# Tuning a minibinder against intraflagellar transport protein 122 homolog

Target sequence: MRAVLTWRDKAEQCIYDLAFKPDGTQLILAAGNRLLVYDTSDGTLLQPLKGHKDTVYCVAYAKDGKRFASGSADKSVIIWTSKLEGILKYTHNDSIQCVSYNPVTHQLASCSSNDFGLWPPEQKSVSKHKSSSKITCCR

Starting binder sequence: AQGRITPEQLIEQHERAPEAVEKIYEEAIKQTPNPRRKRRLRRKYRRWMRMMPMSFMSSLRRLLA

Structure prediction before any mutation:
């Protein structure tokens, strides 16, 4: 497999995070303002995921394999299905630093430097909470 | 049954996956800024490598059941 990662988008080429699908069959890279999804069996790029308008800083896969989430400098969190469809977008007050799923309940937490969101397991809504402390990483 | 992966295909995927993922990871880490981000990527990659034998065995058991 030649040139599995290429600098096709010269504007934003930094990789900030990665996540594996829980069954180990897919790898997702947070690359520039895209998510790049690869098949782990042969390293083939399955597809780039568009939707963020600025750098993607974080990505996390729920342990049940049904959903993953991405967070971006565009202040948004996108929830994706395992079929690679974006189903929900929520905007925080500042750039998203981190997204994390609870490994037992599959609840998503998302945060910026000055607020955080707690998502119920169905991920159809979010409870937003302000923080006076700098938030550096959700679990 | 058509469309089902065979045991031989599963074994081949298991044997090829570490090389494929290593190539992606090595290129990604070069393009990862600061050391804190690199450490996070490395931790996630190493976890996947550790979990891979268990995932393979689980898939094989399901296929042969």
């Amino acid at each position: 497999m030649r040139a599995v990662l290429t600098w096709r988008d010269k504007a934003e080429q930094c990789i900030y995070d990665l996540a594996f699908k829980p069954d180990g069959t897919q790898l997702i890279l947070a690359a520039g303002n895209r998510l790049l999804v690869y098949d782990t069996s042969d390293g083939t790029l399955l597809q780039p995921l568009k939707g963020h308008k600025d750098t993607v800083y974080c990505v996390a896969y729920a342990k049940d394999g049904k959903r993953f989430a991405s967070g971006s400098a565009d202040k948004s969190v996108i929830i994706w299905t395992s079929k690679l469809e974006g189903i929900l977008k929520y905007t925080h007050n500042d750039s998203i630093q981190c997204v994390s799923y609870n490994p037992v309940t599959h609840q998503l937490a998302s945060c910026s430097s000055n607020d955080f969101g707690l998502w119920p397991p169905e991920q159809k809504s979010v409870s937003k909470h302000k923080s006076s402390s700098k938030i550096t990483c959700c679990r | 049954a058509q469309g089902r992966i065979t045991p031989e295909q599963l074994i081949e995927q298991h044997e090829r996956a570490p090389e494929a993922v290593e190539k992606i990871y090595e290129e990604a880490i070069k393009q990862t800024p600061n050391p804190r981000r690199k450490r996070r990527l490395r931790r996630k990659y190493r976890r996947w490598m550790r979990m891979m034998p268990m995932s393979f065995m689980s898939s094989l058991r399901r296929l042969l059941a």

The target was intraflagellar transport protein 122 homolog, and the sequence above may represent just one domain. The site combined strand residues, including Y16, D17, L18, F20, L27, L29 and Y38, with loops containing Q13 to I15, P22 to G24 and T40 to G43.

The 65-residue binder met this site with two helices and their connecting loop. Helix 1 laid V21, I24 and A28 against largely hydrophobic target side chains, while helix 2 presented R37, R40, L41, K44 and W48.

All structures and outcomes described here were predicted by a model, and none came from an experiment. Each design was made from, and compared with, the best one so far, called the template. Mutations always refer to the binder.

## 1. Q31I

The thing to know about Q31I is that it greatly weakened the predicted interaction with the target. Binder Q31, at the end of helix 1, had shared a backbone-to-backbone hydrogen bond with target I15. With isoleucine there, the binder could not be placed reliably. A backbone bond needs no particular side chain, so the contact alone did not explain the loss. Isoleucine branches close to the backbone and may have disturbed the end of the helix. The starting design remained the template.

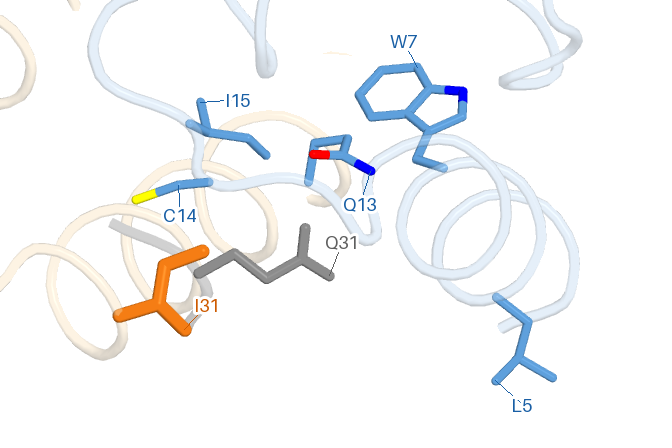
Q31I near target Q13, C14 and I15, with the old side chain in gray, the new one in orange and target residues in blue. Only one of the repeated predictions is pictured each time, with dashes for its possible hydrogen bonds; the text goes by what most predictions agree on, which may be fewer bonds.

## 2. R47A

The model suggested that R47A left affinity for the target about where it was. Neither arginine nor alanine at this helix 2 position made a lasting contact with the target, so the long, charged side chain appeared dispensable. The mutation was not carried forward.

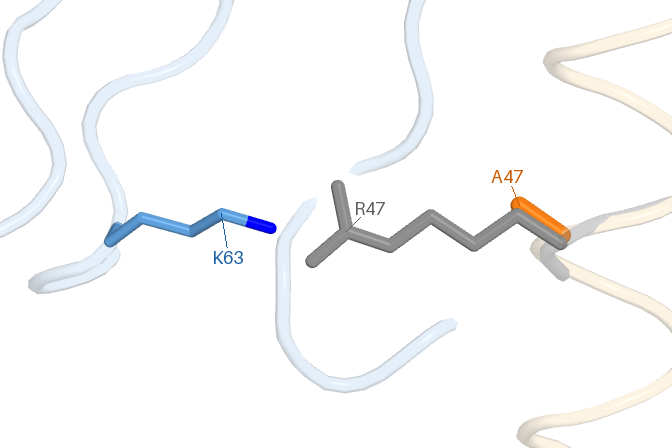
R47A shown with target K63.

## 3. R16H+A28I

In this binder, R16H+A28I sharply reduced predicted binding. Both positions lay in helix 1, where R16 had only grazed target S41 and A28 had nestled against target I15 and L29. The variant had no dependable binding geometry and was dropped. Isoleucine may have been too large for the space alanine filled, although the two mutations were not tested separately.

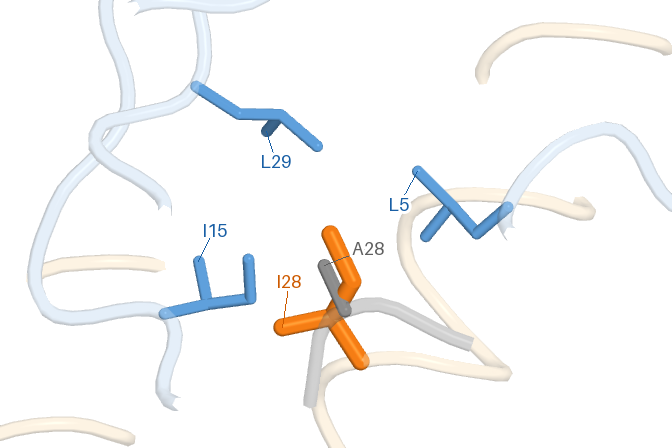
A28I overlaid on the template's pose, with target L5, I15 and L29.

## 4. K44F

As a result of K44F, computed affinity fell steeply. In helix 2, K44 had formed a salt bridge with target D17, donated a hydrogen bond to the backbone of target L18 and rested against that leucine. Phenylalanine offers hydrophobic surface but neither a charge nor a side-chain donor, which probably explained why no convincing complex emerged. The template kept its lysine.

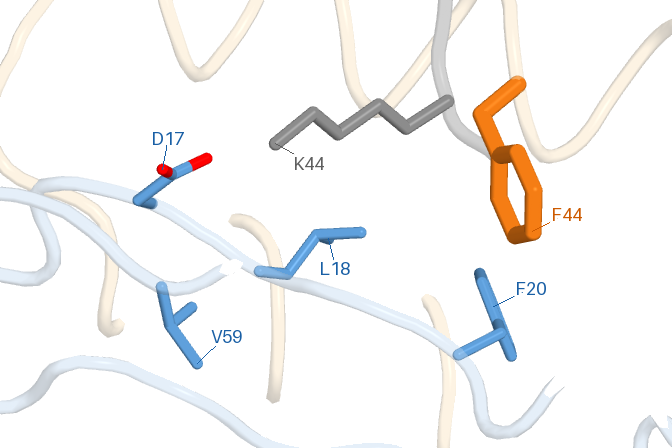
K44F overlaid on the template's pose, with target D17, L18, F20 and V59.

## 5. A20G+S55V

The main point about A20G+S55V is that it made the modelled interaction much weaker. A20 in helix 1 had leaned on target D42, while S55 in helix 2 had just brushed target D23. The variant's placement was uncertain, and it was set aside. Glycine removes alanine's methyl group and tends to destabilize helices, a plausible cause, but the valine could also have contributed.

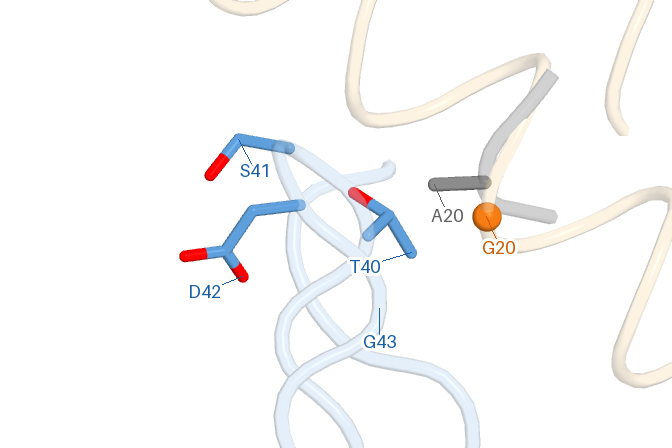
A20G placed on the template's pose, beside target T40, S41, D42 and G43.

## 6. K44S

According to the model, K44S left affinity far lower than before. No trustworthy pose was found, and the template was unchanged. Serine is polar, but it is uncharged and probably too short to replace lysine's bonds to target D17 and the L18 backbone. With both a small and a large replacement faring badly, the loss of lysine's interactions was a likelier explanation than crowding.

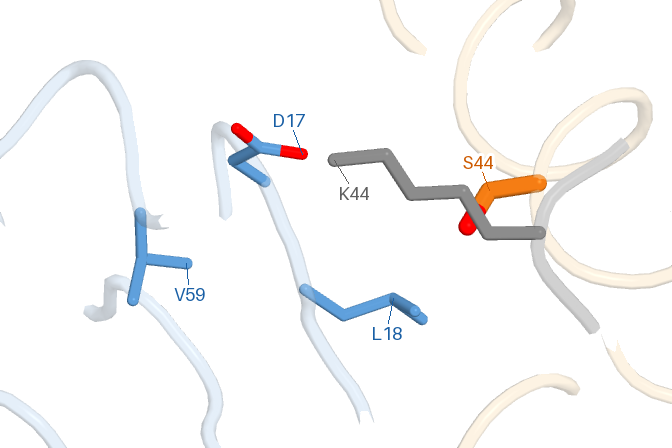
K44S placed on the template's pose, with target D17, L18 and V59.

## 7. S55Q

In this binder, S55Q boosted predicted binding. Serine at this helix 2 position had scarcely reached target D23. Glutamine settled against D23 and formed a hydrogen bond to the backbone of target P22. Its extra length apparently carried a polar amide across the gap to this loop, where backbone groups could serve as partners. The S55Q design became the template.

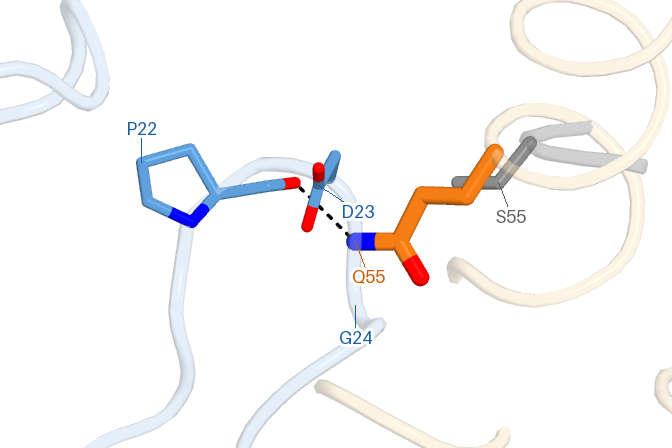
S55Q beside target P22, D23 and G24.

## 8. Q31M+L41W

With Q31M+L41W, expected affinity decreased greatly. Binder M31 kept the backbone bond to target I15 and the contact with target Q13, and also pressed against I15. In helix 2, L41 had lain against target D17 and L18, and tryptophan extended that coverage to target I15 and Y16.

Elsewhere, binder A17, I24 and P33 gained contacts with target S41, L29 and C14, respectively. However, binder A28 lost target L29, and Q55 lost its hydrogen bond to target P22. The added bulk may have changed how the helices sat, though neither mutation could be blamed alone. Broader contact did not mean a better design, and the pair was discarded.

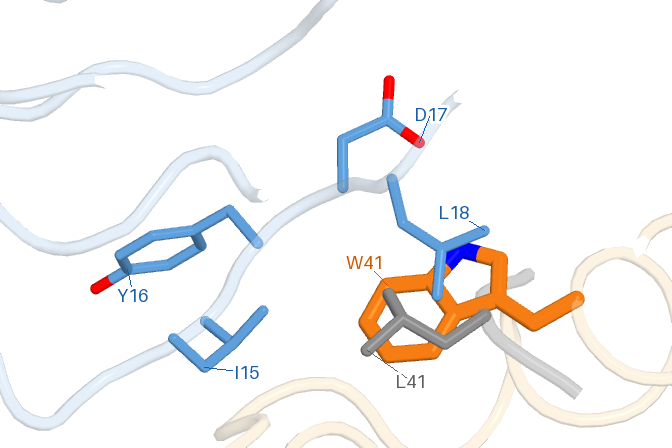
L41W with target I15, Y16, D17 and L18.

## 9. A17G+K44Y

What mattered about A17G+K44Y was that it severely weakened the predicted interaction. A17 in helix 1 had only skimmed target T40 and S41, whereas K44 had bonded to target D17 and L18. The model could not settle on a complex, and the template stood. Tyrosine lacks lysine's positive charge, so the result fitted the earlier replacements at position 44, although glycine may also have loosened helix 1.

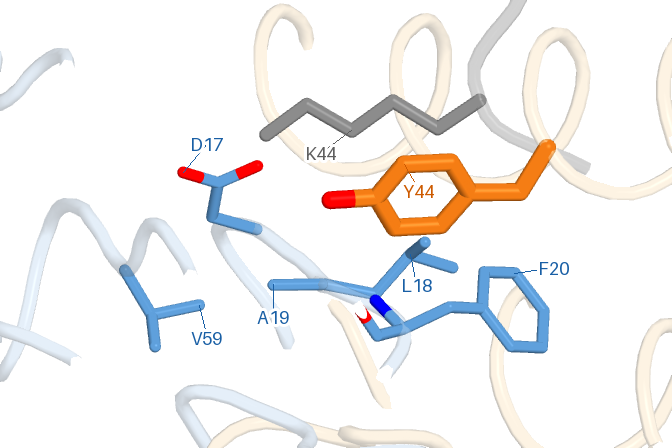
K44Y superimposed on the template's pose, with target D17, L18, F20 and V59.

## 10. T32V

The model indicated that T32V left affinity much lower. T32, in the binder's connecting loop, had hydrogen-bonded to the backbone of target I15. Valine made only glancing contact with I15, and the binder shifted on the target. Valine has nearly the shape of threonine, with a methyl in place of the hydroxyl, so the comparison pointed to that hydroxyl as an anchor. The mutation was rejected.

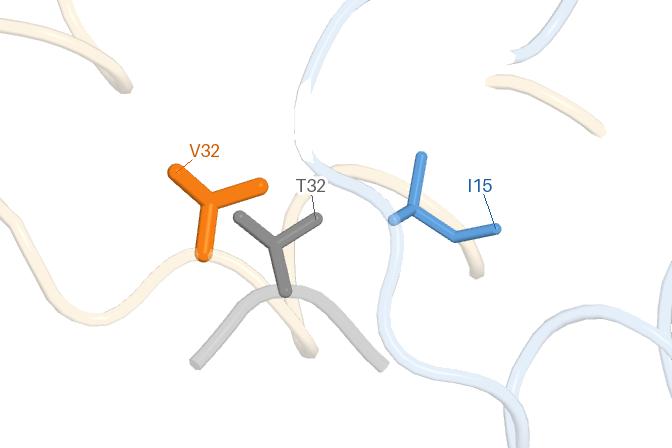
T32V next to target I15.

## 11. A20Y+A28M

In this binder, A20Y+A28M cut modelled binding drastically. These helix 1 alanines had sat directly against the target, A20 on D42 and A28 on I15 and L29. Enlarging both left no credible pose, and neither change was kept. As in design 3, the helix may have lain too close to the target to accept more bulk, but the responsible position was not isolated.

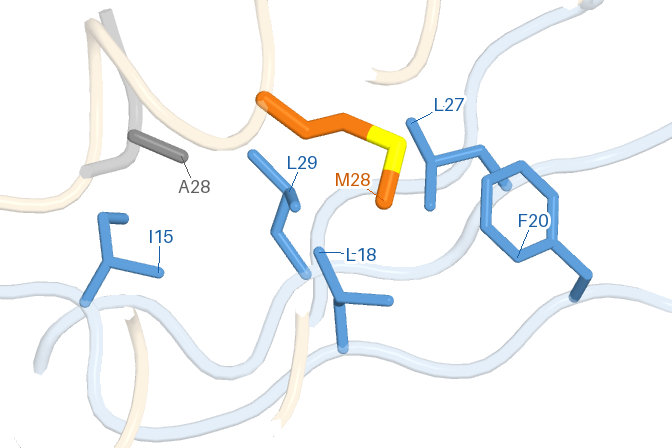
A28M superimposed on the template's pose, with target I15, L18, F20, L27 and L29.

## 12. A17V+R40A

As a result of A17V+R40A, predicted affinity dropped a long way. Valine turned the faint contact at binder position 17 into firm packing against target T40 and S41. In helix 2, however, R40 had formed a salt bridge with target D17, and alanine made no consistent contact. Binder Q13 also lost target S41, while W48 lost both target T40 and its hydrogen bond to the target G24 backbone. The missing salt bridge was a likely cause, though valine may have displaced its neighbours. The template was retained.

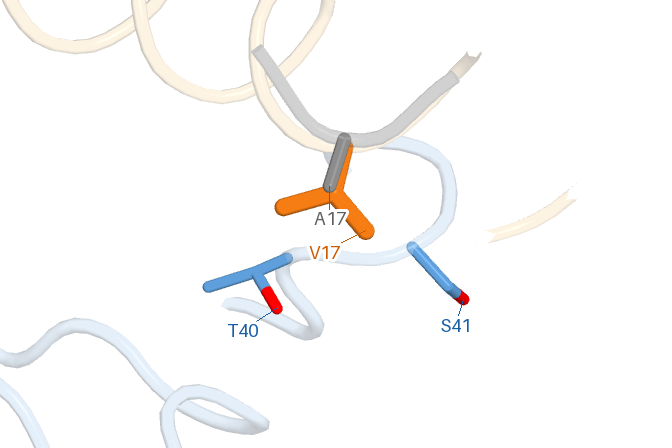
A17V beside target T40 and S41.

## 13. R16K

The thing to know about R16K is that it left the computed interaction essentially alone. Arginine in helix 1 had lightly touched target S41 and D42, and lysine just reached S41. The exchange preserved a positive charge at the fringe of the interface, where little seemed to depend on its exact shape. It was not adopted.

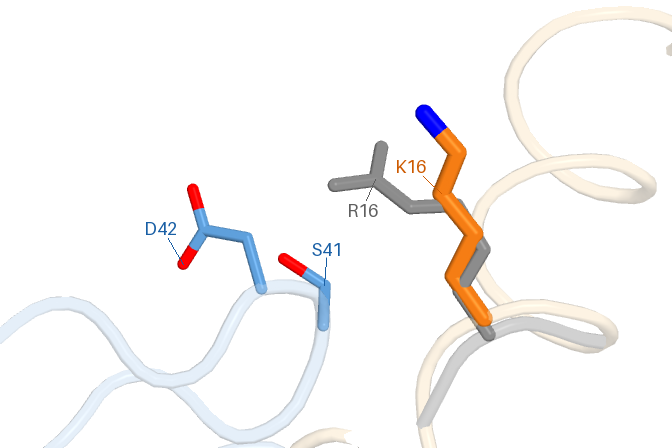
R16K near target S41 and D42.

## 14. E27A

The model suggested that E27A left affinity roughly unchanged. E27 in helix 1 had touched target L5 in the starting design, but it had no persistent contact in the current template, and neither did alanine. There was apparently little to lose by shortening it. The template kept E27.

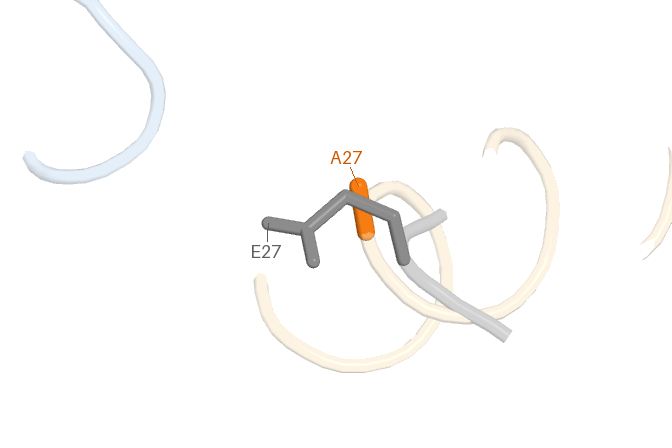
E27A, with no target residue close enough to be drawn.

## 15. A17E+R40Q

In this binder, A17E+R40Q greatly reduced expected binding. The variant could not be positioned with any certainty and was dropped. Neutral glutamine could not reproduce the salt bridge from R40 to target D17. Glutamate also put a larger, charged group where A17 had just met target T40 and S41. Both designs lacking R40 fared badly, which suggested that its charge mattered, but both also changed position 17.

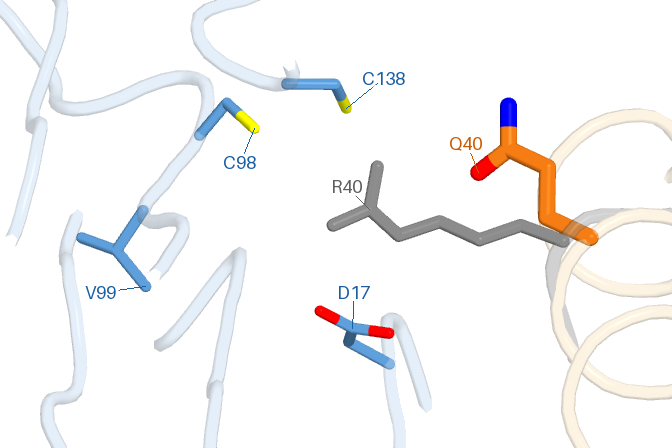
R40Q overlaid on the template's pose, with target D17, C98, V99 and C138.

## 16. K30R+T32S

As a result of K30R+T32S, predicted affinity increased. K30 in helix 1 had made no regular contact, and arginine only grazed target R8. In the loop, serine preserved the hydrogen bond to the target I15 backbone, consistent with the need for a hydroxyl inferred from T32V. Binder I24 also gained contact with target L29. Removing threonine's methyl may have let the binder settle more comfortably, but these modest changes did not fully explain the gain, and neither mutation was tested alone. Both were carried forward.

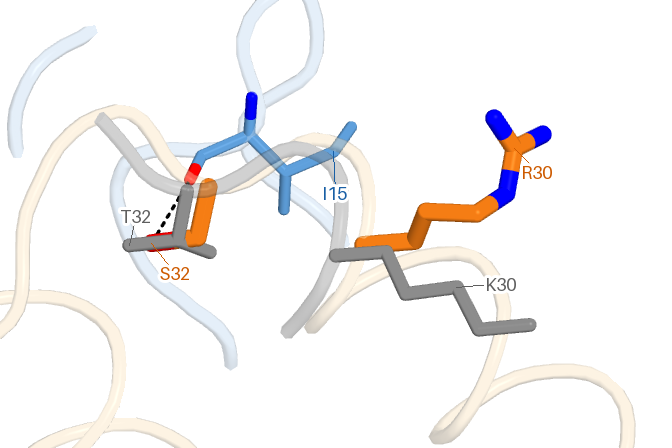
T32S and K30R, shown with target I15.

## What the predictions favored

The best design overall was K30R+T32S+S55Q, which had a confidently modelled interface and was predicted to bind far better than the starting binder.

Final binder sequence: AQGRITPEQLIEQHERAPEAVEKIYEEAIRQSPNPRRKRRLRRKYRRWMRMMPMQFMSSLRRLLA

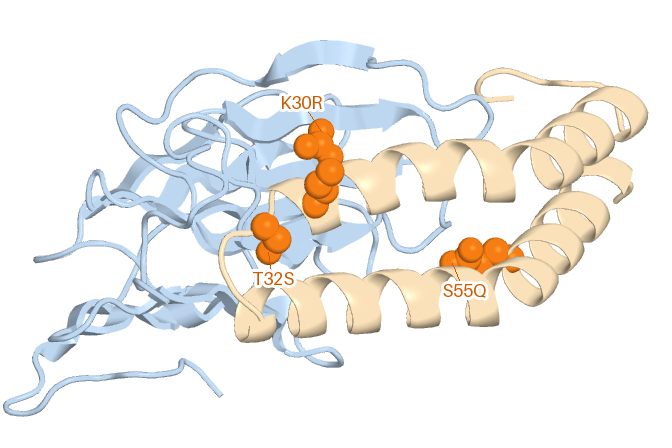
The whole final complex, with the target in pale blue, the binder in pale orange and the side chains changed by K30R+T32S+S55Q as orange spheres.

Along helix 1, the predictions favored a close, largely hydrophobic fit. Binder V21 met target F20 and T40, I24 met target L27, L29, Y38 and G43, and positions 20 and 28 held small alanines. Around the loop, they favored glutamine at 31 and a hydroxyl side chain at 32, both residues bonding to the target I15 backbone, with P33 against target Y16.

On helix 2, the preferred designs placed long, positive side chains at 40 and 44 against target D17, with L41 beside target L18 and R37 bonding to the backbone of target Y16 and Y57. The aromatic W48 covered target F20 and bonded to the target G24 backbone, and glutamine at 55 reached the backbone of target P22.

The predictions argued against replacing K44, removing the hydroxyl at 32 or putting isoleucine at 31. On the weaker evidence of paired mutations, they also discouraged losing R40, adding bulk at 20, 28 or 41, and introducing glycine into helix 1. Binder positions 16, 27 and 47 tolerated the single substitutions tried and appeared to carry little of the interface.